Q: What is the target, and where does the binder sit on it?

A: It is a heavy-metal-associated domain-containing protein from Bacteroidota, possibly just one domain of it. The site spans two helices, two strands and neighboring loops, with both charged and aromatic side chains.

Q: The target sequence is: MIKVFKTNIDSPDHADLVKNSLLMKFPGFRIDFDLEDSDRILRVEGGYFRAEEISGCLKEHGFTCVDLPIDLSFDI

The starting binder, a nanobody, is: QVQLVQSGGGLVQAGGSLRLSCAASVRLSSLGRIGWYRQAPGKQRELVADISNGGIAFYADSGKGRFTISRDNAKNTVYLQMNRLKPEDTAVYYCHALDQWDVDIEAWGQGTQVTVSS

Computed backbone of the complex, before any changes:
């Protein structure tokens, strides 16, 4: 399952903090950032997960995210 | 739209101290994070310190142990206390804030010059 998010994460230091937090909740997931993209992209790949589990983790660190685009949450 | 008005900064000798201030046009509790970046000539802008809406501070290694971020919620103002300043701290310092709810809302202050002479 792959989901892509637009985020407001604004530095590599913050990206590392969030990535480590996500990997504690989702061991073995692939967590990738593209902070050079104007949308400051977060890509999450792994088993089944809900978008709100990702946004909840980001909010704990004072960040927000939005699903981008919601159709990418379904790999048919 | 969030507006950030900076004050403080200036010229100081190495070993000295400065306090930067940043006043927000909104309650600090409506911001996800607020803090400072800096940019020296010919260098990329870098995070210095910020603080989350829950009050958890983050400090970059370059200022860790010398810089302290704090909030005054009643004044909607965040402070960066910079101690034991080094010539390497010379840069333009920018206040930066992220909205707590809207991923597209962020704000930058106007910038303030900090110059540390040897």
């Amino acid at each position: 399952m792959i989901k892509v998010f637009k985020t407001n994460i604004d530095s590599p230091d913050h990206a590392d903090l969030v990535k480590n937090s996500l990997l504690m909740k989702f061991p073995g997931f692939r967590i990738d950032f593209d902070l050079e993209d104007s949308d400051r992209i977060l890509r999450v790949e792994g088993g089944y997960f809900r978008a709100e589990e990702i946004s909840g983790c980001l909010k704990e660190h004072g960040f927000t995210c939005v699903d981008l685009p919601i159709d990418l949450s379904f790999d048919i | 739209q969030v507006q950030l008005v900076q004050s403080g900064g200036g010229l100081v000798q190495a070993g000295g101290s400065l306090r930067l201030s940043c006043a927000a046009s909104v309650r600090l509790s409506s911001l996800g994070r607020i803090g400072w970046y800096r940019q020296a000539p010919g260098k990329q802008r870098e995070l210095v310190a910020d603080i989350s809406n829950g009050g958890i501070a983050f400090y970059a290694d370059s200022g860790k142990g010398r810089f302290t971020i704090s909030r005054d919620n009643a004044k909607n103002t965040v402070y960066l206390q910079m101690n034991r300043l080094k010539p390497e701290d010379t840069a333009v310092y920018y206040c930066h804030a992220l909205d707590q709810w809207d991923v597209d809302i962020e704000a930058w202050g106007q910038g303030t010059q900090v110059t540390v002479s040897s």

How do they meet?

A: Every structure and binding outcome here comes from computation, and nothing is measured. Numbering runs sequentially along each chain, without an antibody scheme.

The binder's R33, in CDR1, hydrogen-bonds to the backbone of target H61 and rests against G62 and F63. In CDR2, D50 hydrogen-bonds to target H14 and F58 lies against D13. Framework Y37 and L47 meet the target's D10, S11 and H14. In CDR3, L98 contacts target N8 and F63, W101 contacts K59, and V103 covers K6, T7, N8 and V66. Binder D104 and E106 form salt bridges with target K6 and R40, respectively.

Q: How does the binder substitution D50G fare?

A: It is strongly disfavored by the calculation. Glycine has no side chain to replace the hydrogen bond to target H14, and the mutant cannot be placed reliably. That bond may be an anchor.

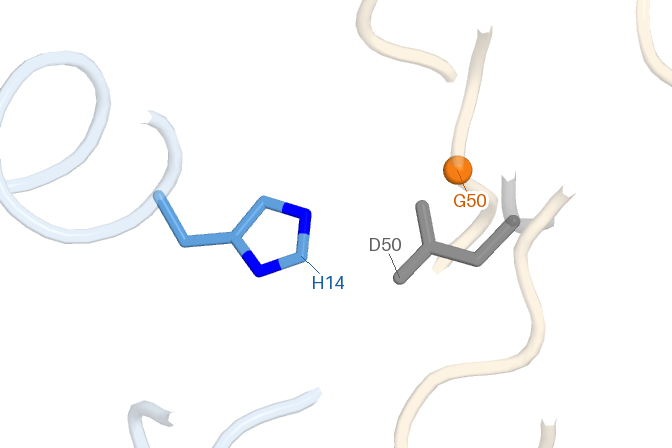
D50G beside target H14, with the old side chain gray, the new one orange and target residues blue. In every panel, a dashed line is a polar contact in that particular model; only those that persist from model to model count as bonds in the text.

Q: What about R33A?

A: It is predicted to destabilize the complex severely. Alanine is too short to reproduce arginine's bond to the target's H61 backbone or its contact with G62 and F63, which probably explains why no dependable binding mode emerges.

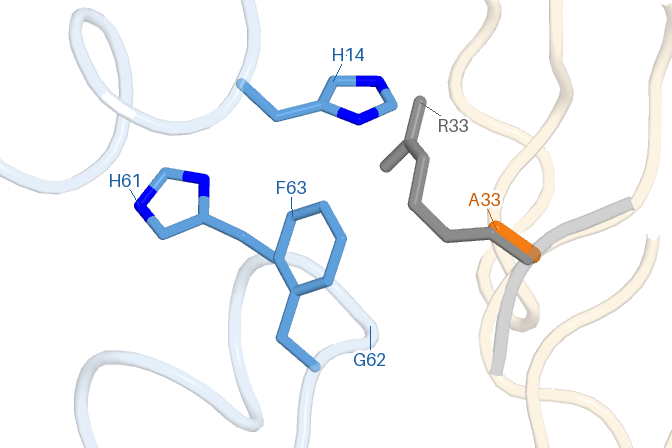
R33A overlaid on the earlier pose, with target H14, H61, G62 and F63.

Q: And G32E/S52G/W101Y?

A: Together they are predicted to be very harmful. Originally G32 grazes target G62, S52 grazes H61, and W101 lies against K59. The mutant adds a charge, removes a hydroxyl and shrinks a ring, but its placement is uncertain and no one substitution can be blamed.

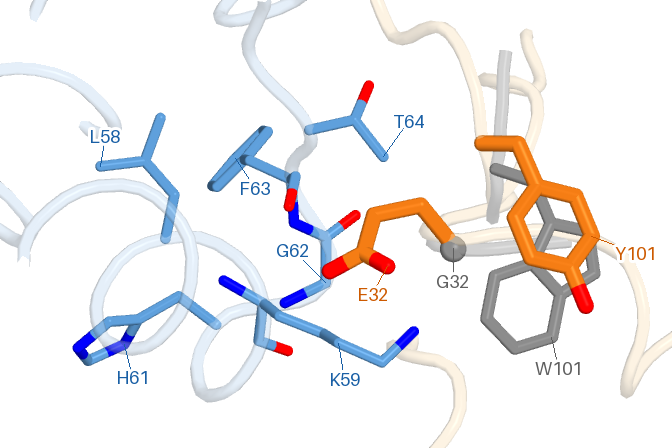
G32E and W101Y overlaid on the earlier pose, near target K59, G62 and F63.

Q: What does S52G do alone?

A: It is plainly disfavored by the calculation. The glycine brushes target E60, H61 and G62 as the binder shifts. Binder G54 gains a backbone hydrogen bond with E60, I56 meets H61, and R33 meets H14. Meanwhile R33 leaves G62, Y37 loses its bond to D10, and L98 leaves N8. This mixed exchange does not clearly explain the result, though glycine may loosen CDR2.

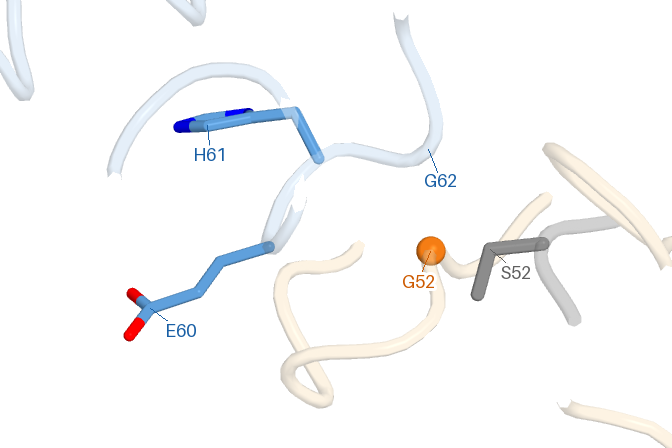
S52G with target E60, H61 and G62.

Q: How does R33Y compare with the starting design?

A: It is predicted to be very harmful, leaving the binder without a convincing position. Tyrosine is large and can donate a hydrogen bond, but its rigid, neutral ring presumably cannot follow arginine's path to the target's H61 backbone.

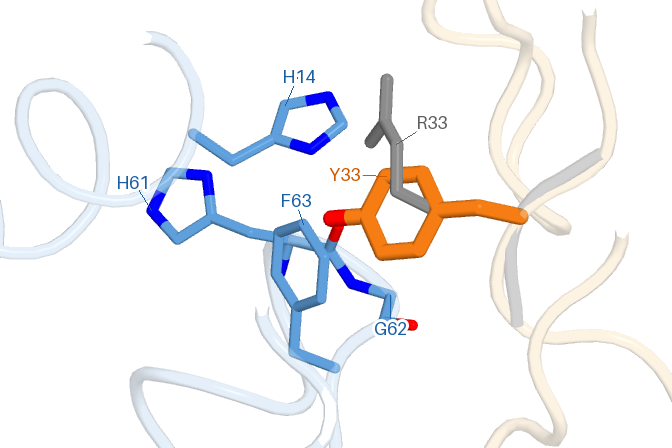
R33Y overlaid on the earlier pose, with target H14, H61, G62 and F63.

Q: What happens with G32Q/D50H/V103S?

A: The calculation strongly disfavors it, and the complex is poorly defined. The mutant adds bulk near target G62, replaces the carboxylate bonded to H14, and puts a small polar group where valine covers the strands. Any of these could contribute.

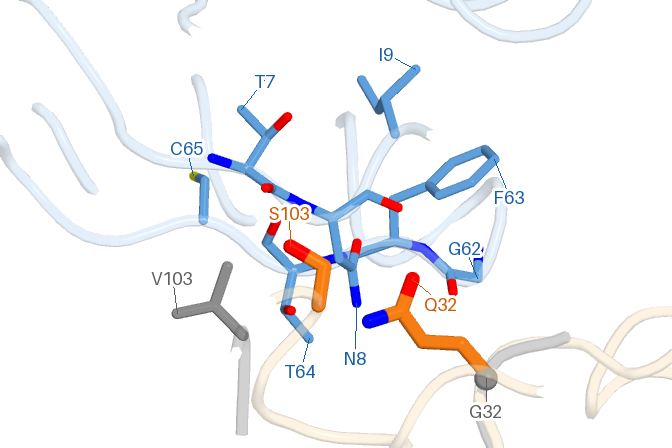
V103S and G32Q overlaid on the earlier pose, near target T7, N8, G62 and T64.

Q: And R33K/S52W/F58A?

A: This combination is predicted to destabilize the complex greatly, with no trustworthy arrangement. Lysine keeps the charge but has fewer hydrogen-bond donors for the target's H61 backbone, tryptophan could crowd H61, and alanine removes the ring beside D13. Lysine's own effect cannot be separated out.

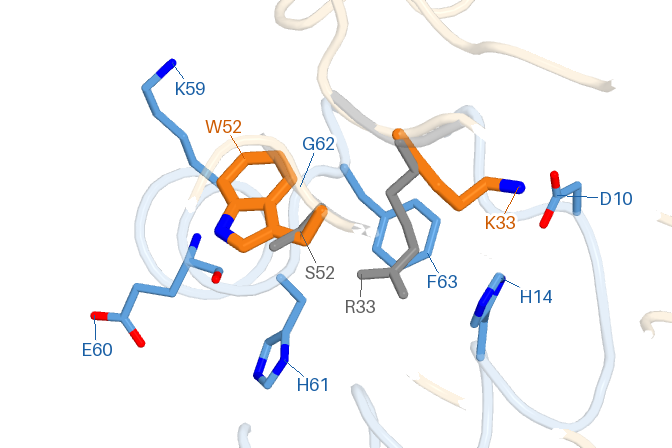
R33K and S52W overlaid on the earlier pose, near target H14, E60, H61 and F63.

Q: What does E106K do in CDR3?

A: It is predicted to stabilize the complex, and becomes the best design so far. The glutamate pairs with target R40, whereas the lysine pairs with target D10, so either charge can find a partner here.

The binder also moves. R33 gains contact and a hydrogen bond with target H14, and S52 bonds to the backbone of E60. The R33 contact with G62, the Y37 bond to D10 and the L98 contact with N8 disappear. The benefit may come from the new salt bridge and the repositioning together.

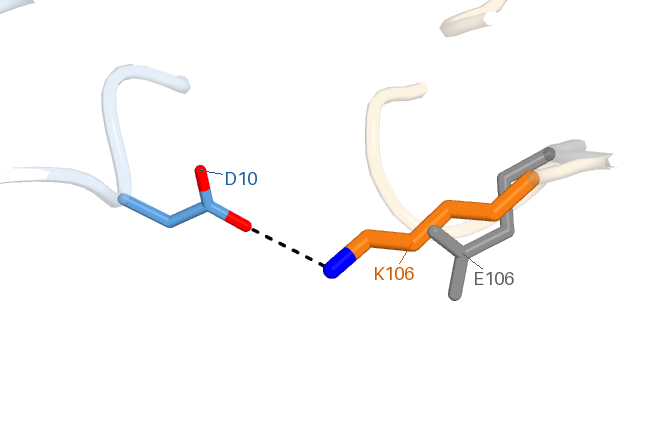
E106K with target D10, the old binder overlaid on the new pose.

Q: With K106 carried forward, how does I56N/F58N/Q100T fare?

A: It is strongly disfavored by the calculation, and its position on the target is unresolved. In the best design so far, I56 rests against target E60 and H61, F58 against D13, and Q100 skims N8, G62 and T64. Replacing two hydrophobic CDR2 side chains with asparagine may cost packing, though Q100T could also matter.

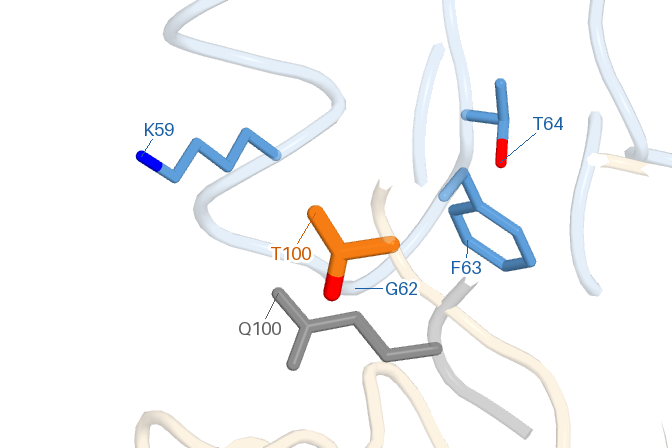
Q100T with target K59, G62, F63 and T64.

Q: What about D50F/F58N/V103T?

A: The trio is predicted to be very harmful, and no reliable complex forms in the model. Phenylalanine cannot make aspartate's bond to target H14, asparagine removes the ring against D13, and threonine adds polarity beside N8. The first fits the D50G result, but their shares are unknown.

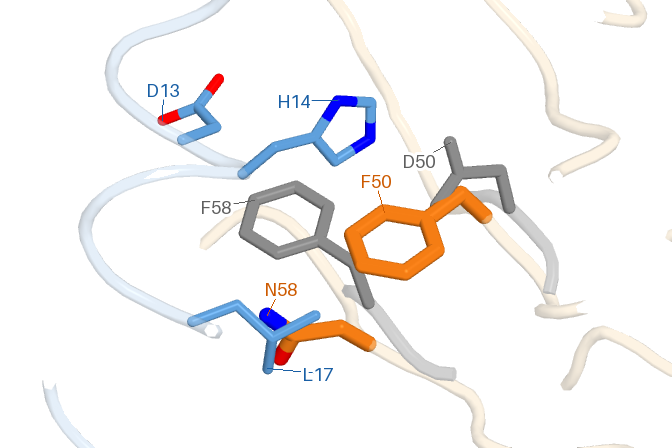
D50F and F58N overlaid on the earlier pose, with target D13, H14 and L17.

Q: And I56T by itself?

A: It is predicted to destabilize the complex sharply. Isoleucine lies against target E60 and H61, while the smaller, more polar threonine keeps no consistent contact. The binder shifts: R33 trades its contact and bond with H14 for packing against H61 and G62, L98 gains F63, and S52 loses its bond to the E60 backbone. Isoleucine seems to support this particular orientation.

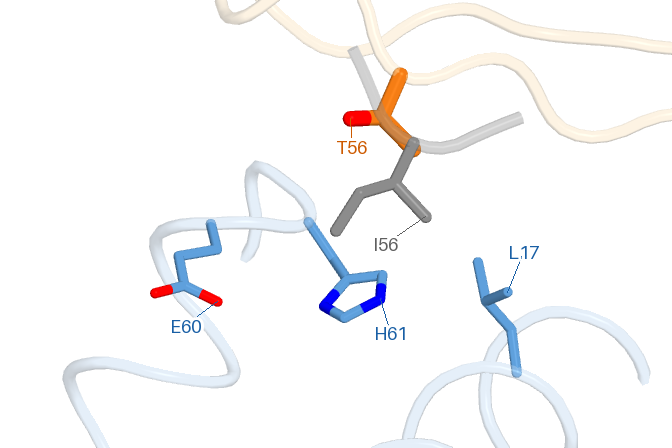
I56T with target L17, E60 and H61.

Q: What comes of S52T/A57P/I105E?

A: The calculation favors it, so all three join K106 in the best design so far. S52 bonds to the target's E60 backbone and rests on H61, whereas T52 only grazes H61. P57 loses alanine's faint touch on target L17, and position 105 has no lasting contact before or after.

As the binder resettles, R33 regains target G62, and Y37 and L47 meet S11. R33 loses its hydrogen bond to H14, and I56 leaves E60 and H61, so those contacts appear dispensable in this arrangement. The new side chains' contacts do not explain the gain. Threonine and proline may stiffen CDR2, but no substitution can be credited alone.

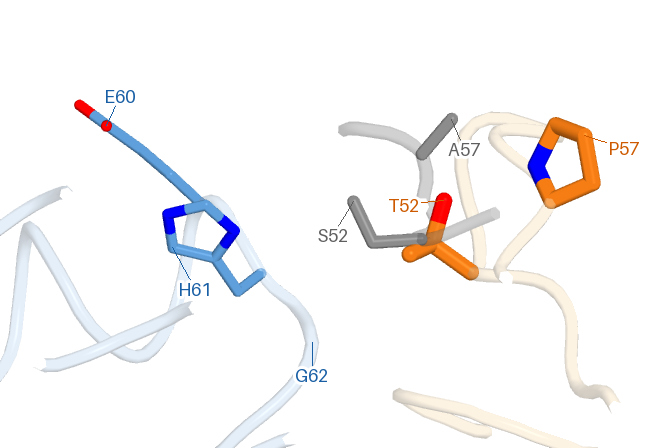
S52T and A57P with target E60, H61 and G62.

Q: On that background, what does G32R do?

A: It is predicted to be very harmful, and the binding mode becomes uncertain. Glycine at this CDR1 position only brushes target G62. There may be little room for a side chain, or the loop may need glycine's flexibility. Either would fit the mutants containing G32E and G32Q.

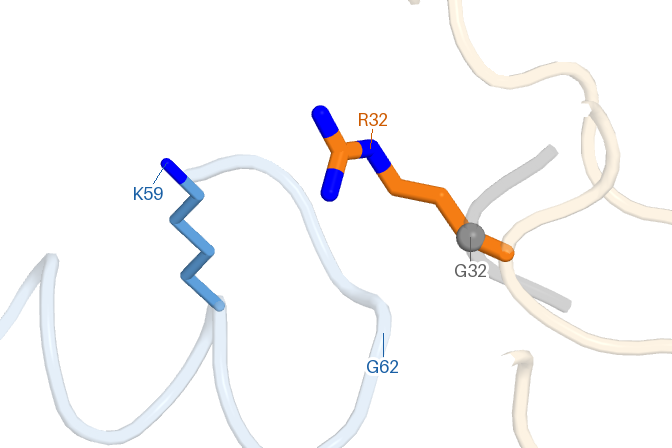
G32R with target K59 and G62.

Q: How about D50W?

A: The calculation strongly disfavors it and cannot settle on a placement. A bulky ring replaces the carboxylate bonded to target H14. Since glycine also fares badly, the missing polar partner is a likelier common cause than crowding.

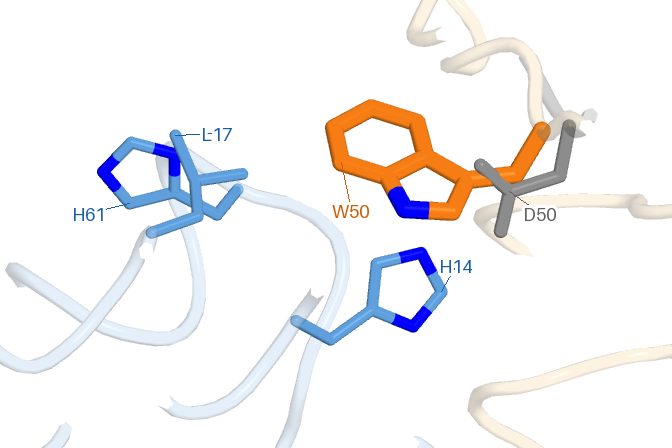
D50W overlaid on the earlier pose, with target H14, L17 and H61.

Q: And R33N/F58W/D104F?

A: They are predicted to destabilize the complex greatly, leaving its geometry in doubt. Asparagine shortens the side chain spanning target H14, H61, G62 and F63. Tryptophan enlarges a ring now fitted against D13, H14 and L17, and phenylalanine cannot keep the salt bridge to K6. Each is a plausible cost.

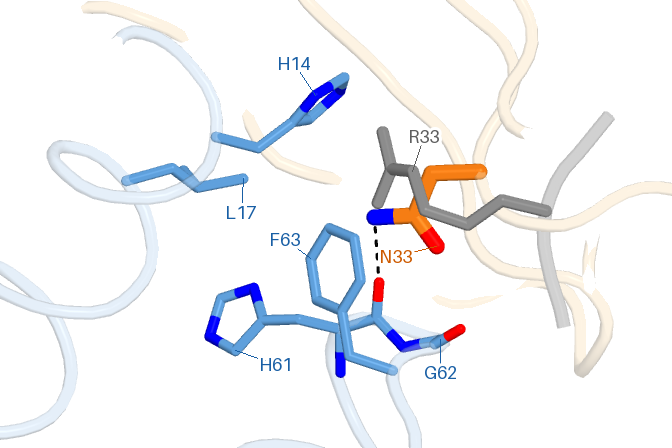
R33N with target H14, L17, H61, G62 and F63.

Q: What does R33Y do in this background?

A: It is again predicted to be very harmful, with no credible docking. Arginine here contacts target H14, G62 and F63 while bonding to the H61 backbone. Two backgrounds now suggest that an aromatic ring cannot replace its flexible, charged side chain.

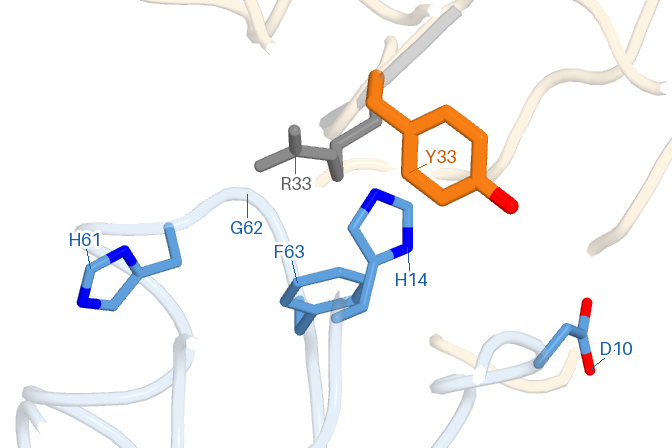
R33Y overlaid on the earlier pose, with target D10, H14, H61, G62 and F63.

Q: Which design is best overall?

A: The one carrying S52T/A57P/I105E/E106K. The calculation strongly favors it over the start, although its predicted interface is only moderately confident.

Its sequence is: QVQLVQSGGGLVQAGGSLRLSCAASVRLSSLGRIGWYRQAPGKQRELVADITNGGIPFYADSGKGRFTISRDNAKNTVYLQMNRLKPEDTAVYYCHALDQWDVDEKAWGQGTQVTVSS

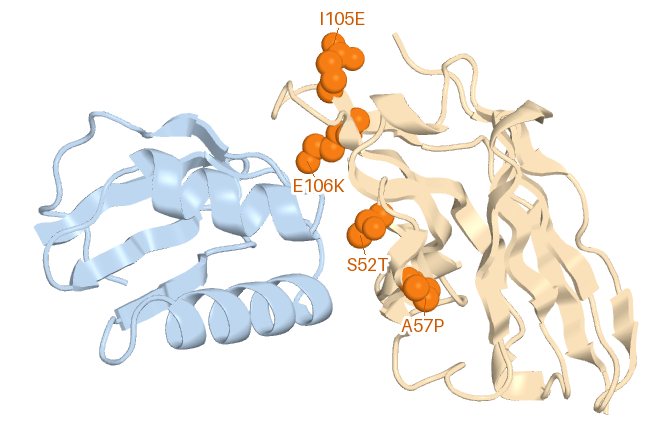
The whole final complex, target pale blue and binder pale orange, with side chains that differ from the start as orange spheres.

Q: What does this target want from a binder?

A: The predictions favor arginine at binder position 33, reaching the target's H61 backbone and F63, and aspartate at 50, bonded to target H14. They also favor glycine at 32 and lysine over glutamate at 106. K106 pairs with target D10, which also bonds to binder H96, although the like charge of target R40 lies close.

Around these, the favored design keeps F58 against the target's D13, H14 and L17, Y37 and L47 against S11, L98 against N8 and F63, W101 against K59, V103 across the strands, and D104 paired with K6. None of these is tested singly, and T52, P57 and E105 are supported only as a set.

The predictions argue against replacing R33 or D50, enlarging G32, putting glycine at 52, or making I56 smaller and polar, at least where it leans on target E60 and H61.